A helical minibinder for an actinomycete molybdopterin-dependent oxidoreductase

The surface we are looking at is formed by two short helices and the loops around them. Alanine, leucine and proline make a low, nonpolar patch in the middle, and charged side chains line the rim. It belongs to a molybdopterin-dependent oxidoreductase from Actinomycetes, possibly to just one domain of that enzyme, and a 94-residue minibinder covers it with its first and third helices.

Here is the target: MDTTVTAGAVLLHGRFEEPVELTMAHLRALPEHRAEVSFDCLSAGPQRHVFEGALLWDVLRAARPLVDFKGRKQRLRHLVAVTGADGHLVVVSWAEFDPDFGAQPILLATTMDGRPLDAEGPQLVVPTDVCGARYVSGITAVRLAEAAACA

And here is the starting binder: NERELEEARVQAAFLQFLIDDYERALAEYDDEQLRANLPKLKELLAEIRRLLADPSAGSPADLERVREIKREMSAYWSAFNKIVDRLARAEARQ

Folding the sequences together gives this model.
Amino acid sequence: MDTTVTAGAVLLHGRFEEPVELTMAHLRALPEHRAEVSFDCLSAGPQRHVFEGALLWDVLRAARPLVDFKGRKQRLRHLVAVTGADGHLVVVSWAEFDPDFGAQPILLATTMDGRPLDAEGPQLVVPTDVCGARYVSGITAVRLAEAAACA
Amino acid sequence: NERELEEARVQAAFLQFLIDDYERALAEYDDEQLRANLPKLKELLAEIRRLLADPSAGSPADLERVREIKREMSAYWSAFNKIVDRLARAEARQ
């Protein structure tokens, strides 16, 4: 049993060969992407930020997901639940970020406006969203699930 | 400096993960680019492991070399994914 949890660590679980804990160092080992974003925040008004981090696509692939990449229709049956430290939970469908479909550059960001996020944890960045409600702060878990259980 | 050493350890682990993925792909596909890249990845892993095993390592030059290795690995990660995705598409009906 692994009882060591580093601040900013993210548990990847669900449809993976095995659950994986990724630290900020692991996220930084993946190819870095930069996103300049604008979104509306109900409480704080318009927001403009620069994030740097790993693509959700690369994060999932770094954990050996139980997903048949030859089967386009089978991939579409999956969704990703992203949970933050405050319990905020959002859902991203597989089609949104898969390069064969939406190709959205969704990030788990490790840097915001030049500041490392090590103390807070990774930030979910959804560059095409107008509203900031999916910008989950302090990600603690990413769950990969097949939607068949909902049918 | 100890954070930087932990990052180097994580980098070594990720290089091993990528090597394993290259080897899995070569068991399934006969691709010359994958075959050409694999020994280069093994050289990078051997180099970072030597740095981690050296008690005198951790100089600014060593840390810069680790950053260079990260950039090279990122290129091999990107190349791997593009090649494997292309091969998988060619195998599957479009």

The structures are predictions, and every effect on binding is computed from their interfaces, not measured.

At the start, the binder's first helix lays Val10, Phe14 and Phe17 across target residues that include Ala25, Leu30 and Ala62. Its third helix sets Trp77 against the target's Leu30, Pro31, Asp58, Arg61 and Ala62. We compare each mutant with the best design so far, which I call the template. Both chains have a Lys70, so listen for whose it is.

1. We begin with S74D, in the third helix, which is predicted to be neutral. Aspartate rests on the target's Pro31 just as serine does. Nearby, the binder's Lys70 moves its hydrogen bond from the backbone of target Arg28 to that of Leu30 and picks up Ala29. A small charged residue seems tolerable here, but the template keeps its serine.

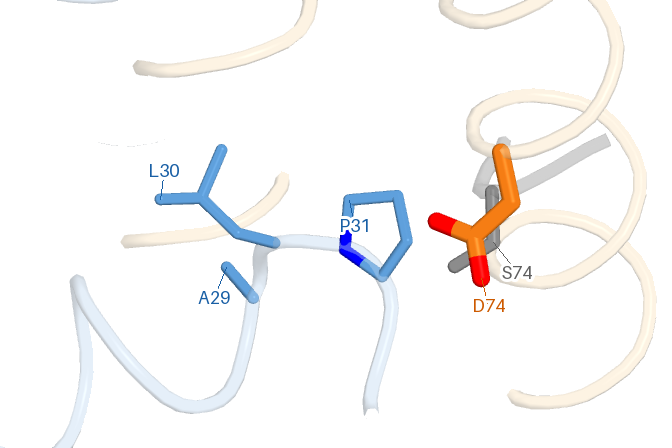
The S74D edit beside target Ala29, Leu30 and Pro31, with the old side chain in gray, the new one in orange and target residues in blue. Each close-up shows one of several predicted models, with close polar atoms joined by dashes; some don't hold up in repeat predictions, and the text doesn't count them.

2. For D20E, in the first helix, the prediction is also neutral. Aspartate only grazes the target's Arg64, whereas the longer glutamate forms a salt bridge with it. That arginine already pairs with the binder's Asp21, so another partner may add little. We leave the template alone.

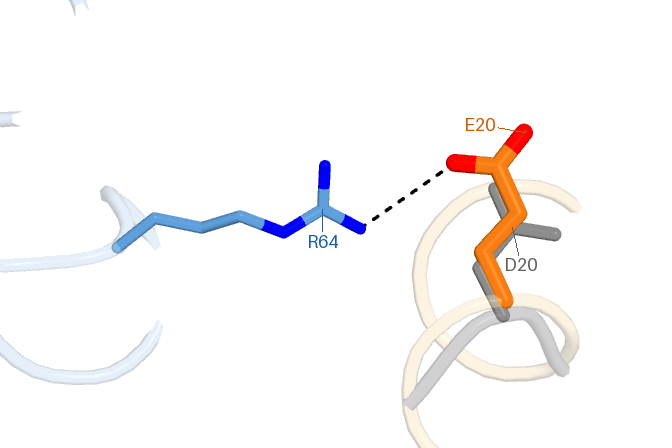
The D20E edit and target Arg64.

3. One position along, D21S is predicted to be strongly deleterious. Asp21 forms a salt bridge with the target's Arg64, and with a short, uncharged serine there, the binder can no longer be placed with confidence. We have no new contacts to read, but the likely lesson is that this charge pair helps locate the first helix. Asp21 stays.

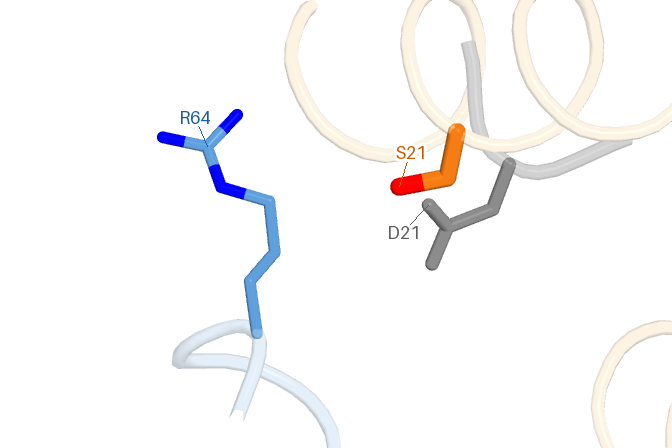
The D21S edit and target Arg64.

4. Next comes F17N, a turn earlier in that helix, and it is predicted to be beneficial. The phenylalanine lies against the target's Ala62 and Arg64; the asparagine gives up that packing and hydrogen-bonds to Arg64 through its own backbone. Binder Trp77 also loses touch with target Leu30. Perhaps a smaller, polar residue suits the charged rim and lets the arginine approach the helix. This mutant becomes the template.

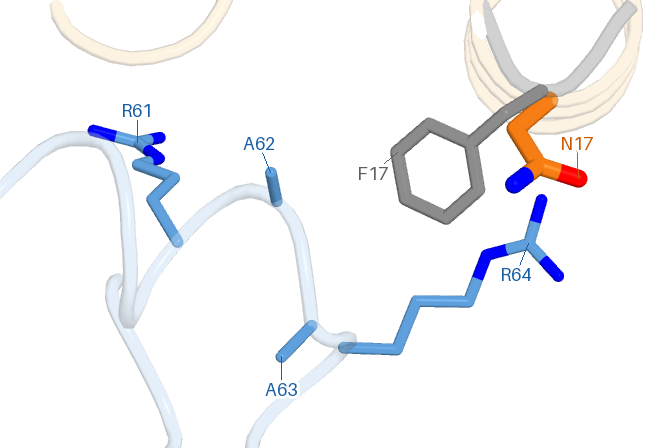
The F17N edit with target Arg61, Ala62, Ala63 and Arg64.

5. Y29P, in the loop after the first helix, is predicted to be highly deleterious. Tyrosine merely brushes the target's Lys70, and proline has no lasting contact at all. Farther off, binder Phe14 comes away from target Ala29. So little direct contact hardly explains the penalty; proline may instead distort the binder's backbone. We keep the tyrosine.

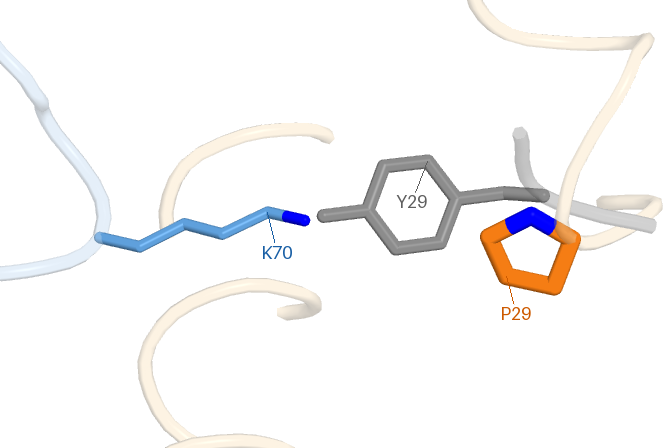
The Y29P edit near the target's Lys70.

6. Back in the first helix, V10A is predicted to be strongly beneficial. Alanine sits on the target's Ala25 and His26, the same partners that valine has. Elsewhere, binder Arg24 regains a salt bridge with target Glu17, while Phe14 lets go of target Ala29. Alanine favors helices more than branched valine does, and its size may let the two helices nestle together more easily. We carry Ala10 forward with Asn17.

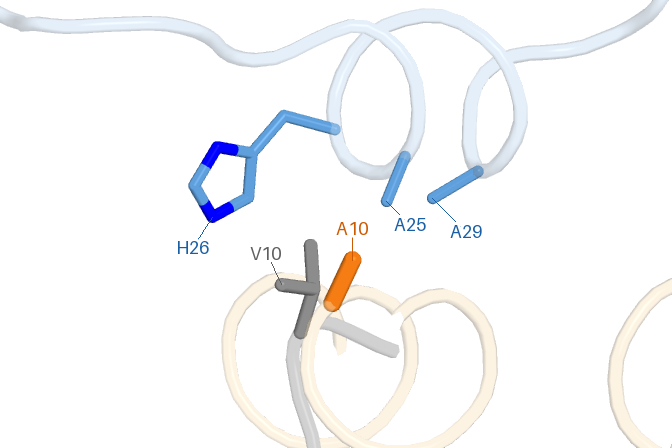
The V10A edit with target Ala25, His26 and Ala29.

7. With S78H, in the third helix, the predicted effect is neutral. Serine has no consistent partner, while histidine reaches the target's Pro31, and binder Arg3 now meets target Pro116. The added contact brings no clear advantage, so the template is unchanged.

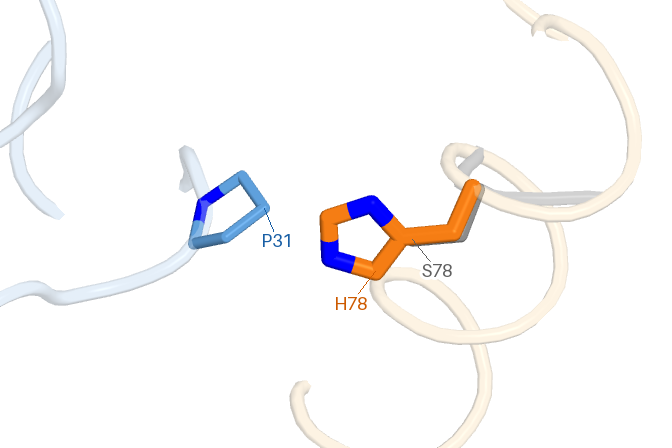
The S78H edit and target Pro31.

8. We return to position 74 with S74Y, which is predicted to be deleterious. Where serine touches only the target's Pro31, tyrosine also covers Ala29 and Leu30 and hydrogen-bonds to their backbone. Binder Arg3, Glu7 and Trp77 gain some packing too. But binder Trp77 loses its hydrogen bond to target Asp58, Asn81 its bond to Arg61, and Met73 its contact with Ala29. Since the small aspartate is tolerated, I suspect the bulky ring pushes the third helix out of position. Serine remains.

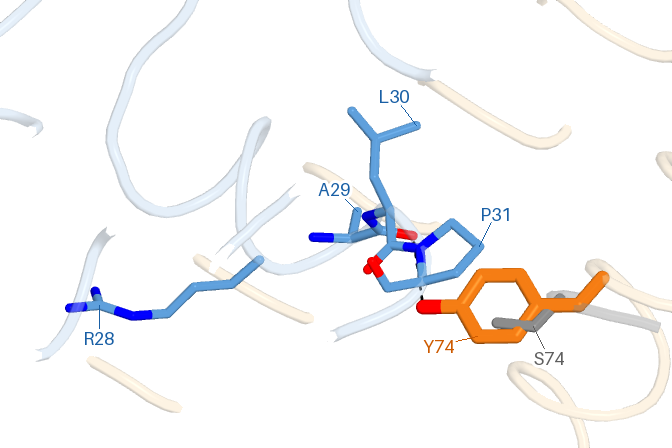
The S74Y edit with target Arg28, Ala29, Leu30 and Pro31.

9. E6Q and F14L arrive together in the first helix, and the pair is predicted to be severely deleterious. Position 6 only skims the target's Ala25, before and after. Leu14 keeps the phenylalanine's contact with target Leu30 and adds Ala29. Binder Lys70 gains target Glu32 and Trp77 regains Leu30, but Asn17 loses its bond to Arg64, Met73 leaves Ala29 and Trp77 leaves Arg61. Replacing the central ring may unsettle both helices, though we cannot separate the two edits. Neither is kept.

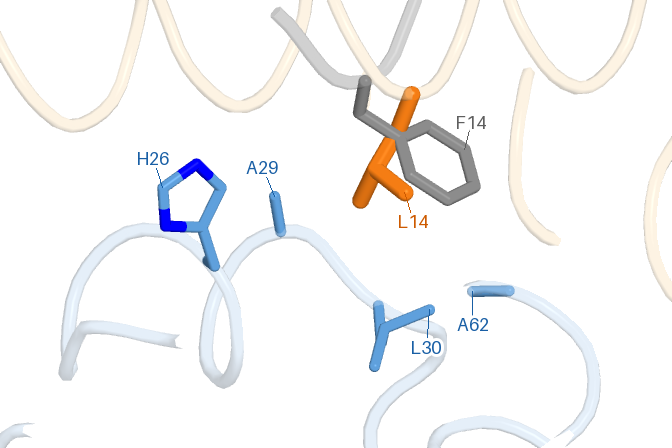
The F14L edit with target His26, Ala29, Leu30 and Ala62.

10. At the end of the first helix, E28P is predicted to be very deleterious. Glu28 has only a glancing contact with the target's Lys70 in this template, and proline has none that persists. Yet the binder shifts: its Ala10 leaves target Ala25 and His26, its Asn17 loses Arg64, and its Gln11 moves onto Ala25 and Ala29. Proline cannot donate a helical backbone hydrogen bond, so a disturbed helix is a plausible cause. The template stands.

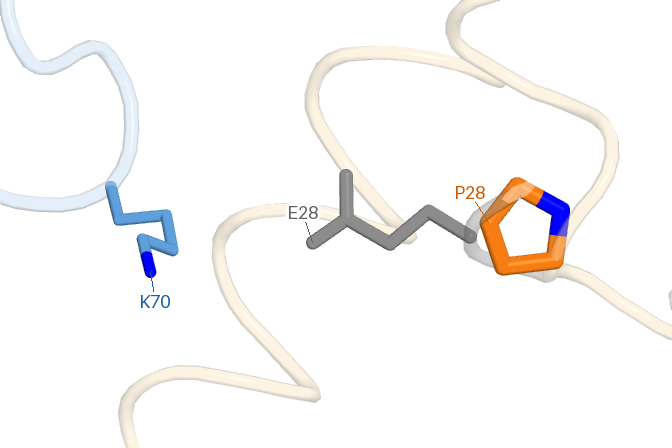
The E28P edit near the target's Lys70.

11. K70W, in the binder's third helix, is predicted to have a large deleterious effect. The lysine lies along the target's Ala29 and hydrogen-bonds to the backbone of Arg28. With tryptophan, no reliable arrangement of the complex emerges. A flexible chain with a positive tip suits the carbonyls exposed at the end of a target helix, and a rigid ring probably cannot do that job. We retain the lysine.

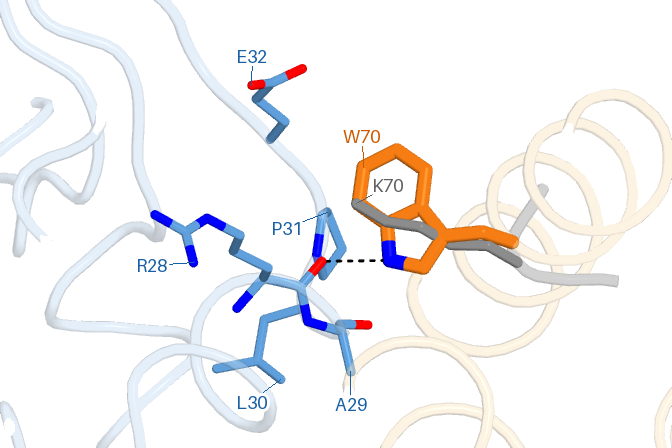
The binder's K70W edit with target Arg28, Ala29, Leu30, Pro31 and Glu32.

12. Now take E7R with E91V, one in each contacting helix: together they are predicted to be neutral. Glu7 lies on the target's Ala25 and pairs with Arg28, whereas arginine only brushes Ala25. Glu91 packs and pairs with the target's Lys70, which valine scarcely reaches. The binder's own Lys70 gains a hydrogen bond to the backbone of target Leu30. These outlying salt bridges appear dispensable, perhaps because water competes for them. We stay with the template.

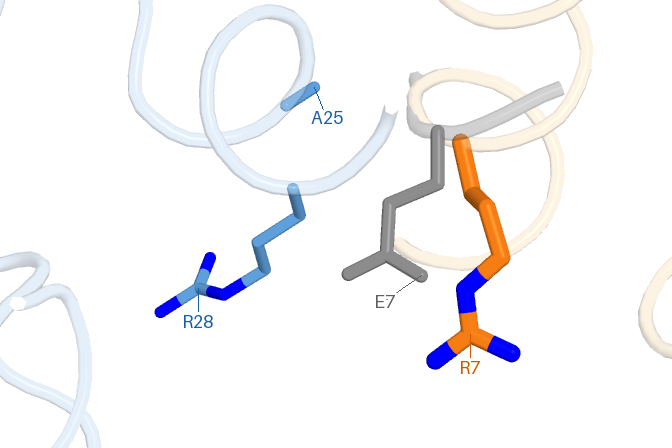
The E7R edit with target Ala25 and Arg28.

13. The combination of A10F and W77M is predicted to be strongly deleterious. The binder adopts a different pose, with Phe10 leaving the target's Ala25 and spreading over Leu22, His26, Leu30, Ala62 and Ala63. Met77 holds only target Pro31, giving up the tryptophan's contacts with Asp58, Arg61 and Ala62. Crowding at position 10 and the missing ring at 77 could each contribute, and both edits are dropped.

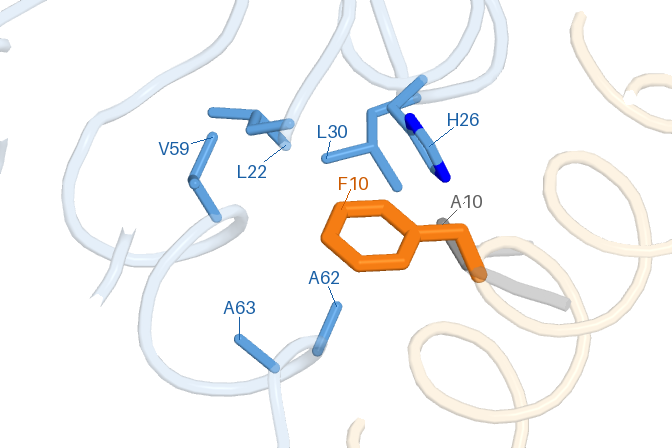
The A10F edit, with the old binder laid onto the new pose, among target Leu22, His26, Leu30, Val59, Ala62 and Ala63.

14. W77F with S78H, neighbors in the third helix, is predicted to be beneficial. Phenylalanine keeps the tryptophan's packing on the target's Pro31, Asp58, Arg61 and Ala62, but cannot hydrogen-bond to Asp58. His78 now makes that bond and also rests on Pro31. Binder Lys70 gains a salt bridge with target Glu32, while Asn81 loses its hydrogen bond to Arg61. S78H alone is neutral, so the smaller ring may give histidine access to the aspartate, though W77F is never tried by itself. Both edits enter the template.

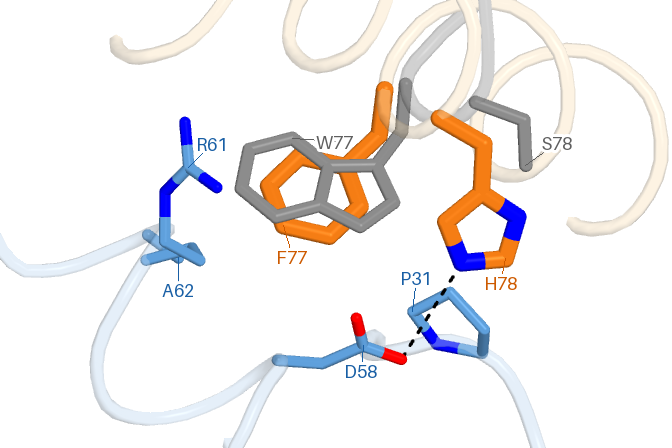
The W77F and S78H edits with target Pro31, Asp58, Arg61 and Ala62.

15. For F77L, we get a sharply deleterious prediction. Leucine retains the target's Pro31 but loses Asp58, Arg61 and Ala62, much as methionine does. Binder Lys70 also parts from target Glu32, and Met73 from Ala29. Hydrophobicity alone seems insufficient; it apparently takes a broad ring to span this site. Phe77 stays.

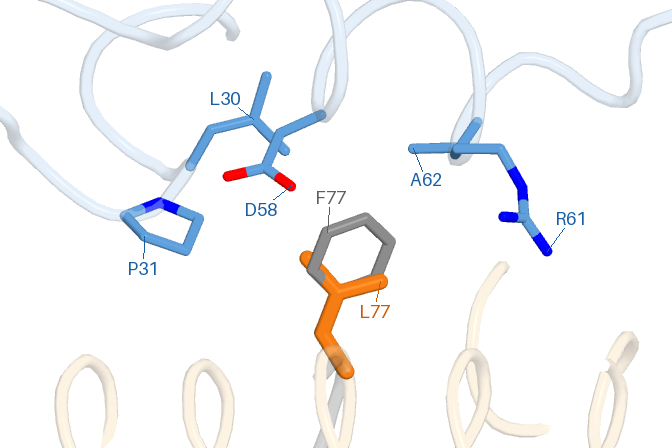
The F77L edit with target Leu30, Pro31, Asp58, Arg61 and Ala62.

The best design overall is therefore mutant 14, carrying V10A, F17N, W77F and S78H. Its interface is modelled with confidence, and its predicted binding is far better than at the start.

Its sequence is: NERELEEARAQAAFLQNLIDDYERALAEYDDEQLRANLPKLKELLAEIRRLLADPSAGSPADLERVREIKREMSAYFHAFNKIVDRLARAEARQ

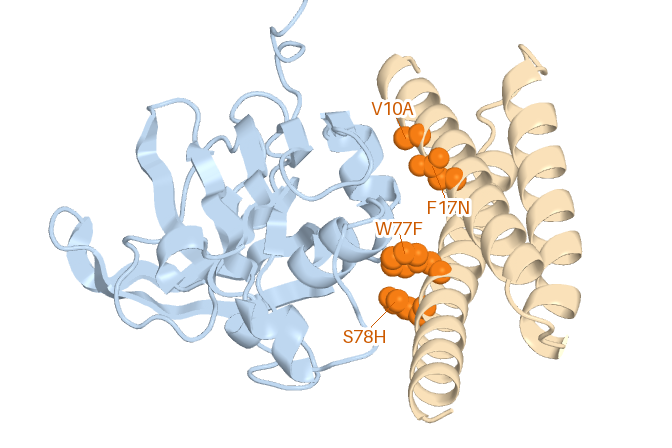
The whole final complex, with the target in pale blue, the binder in pale orange and the side chains that differ from the start as orange spheres.

So what does this target want? On the binder's first helix, the predictions favor a small alanine at 10 against target Ala25 and His26, a polar asparagine at 17 beside Arg64, and an aspartate at 21 to pair with that arginine. Phe14, over target Leu30, looks worth keeping, though it is changed only alongside another edit.

On the third helix, they favor lysine at 70 for the target backbone around Arg28 and Leu30, and a small residue at 74 by Pro31. Position 77 calls for an aromatic ring reaching from target Pro31 to Arg61 and Ala62, best as phenylalanine with His78 next door to bond to Asp58.

They disfavor prolines at binder positions 28 and 29, large rings at 70 and 74, a non-aromatic residue at 77, and removing the charge at 21. Charges at the fringe seem to matter little. On this surface, the predictions reward side chains that let both helices sit well together, and extra contacts alone do not ensure that.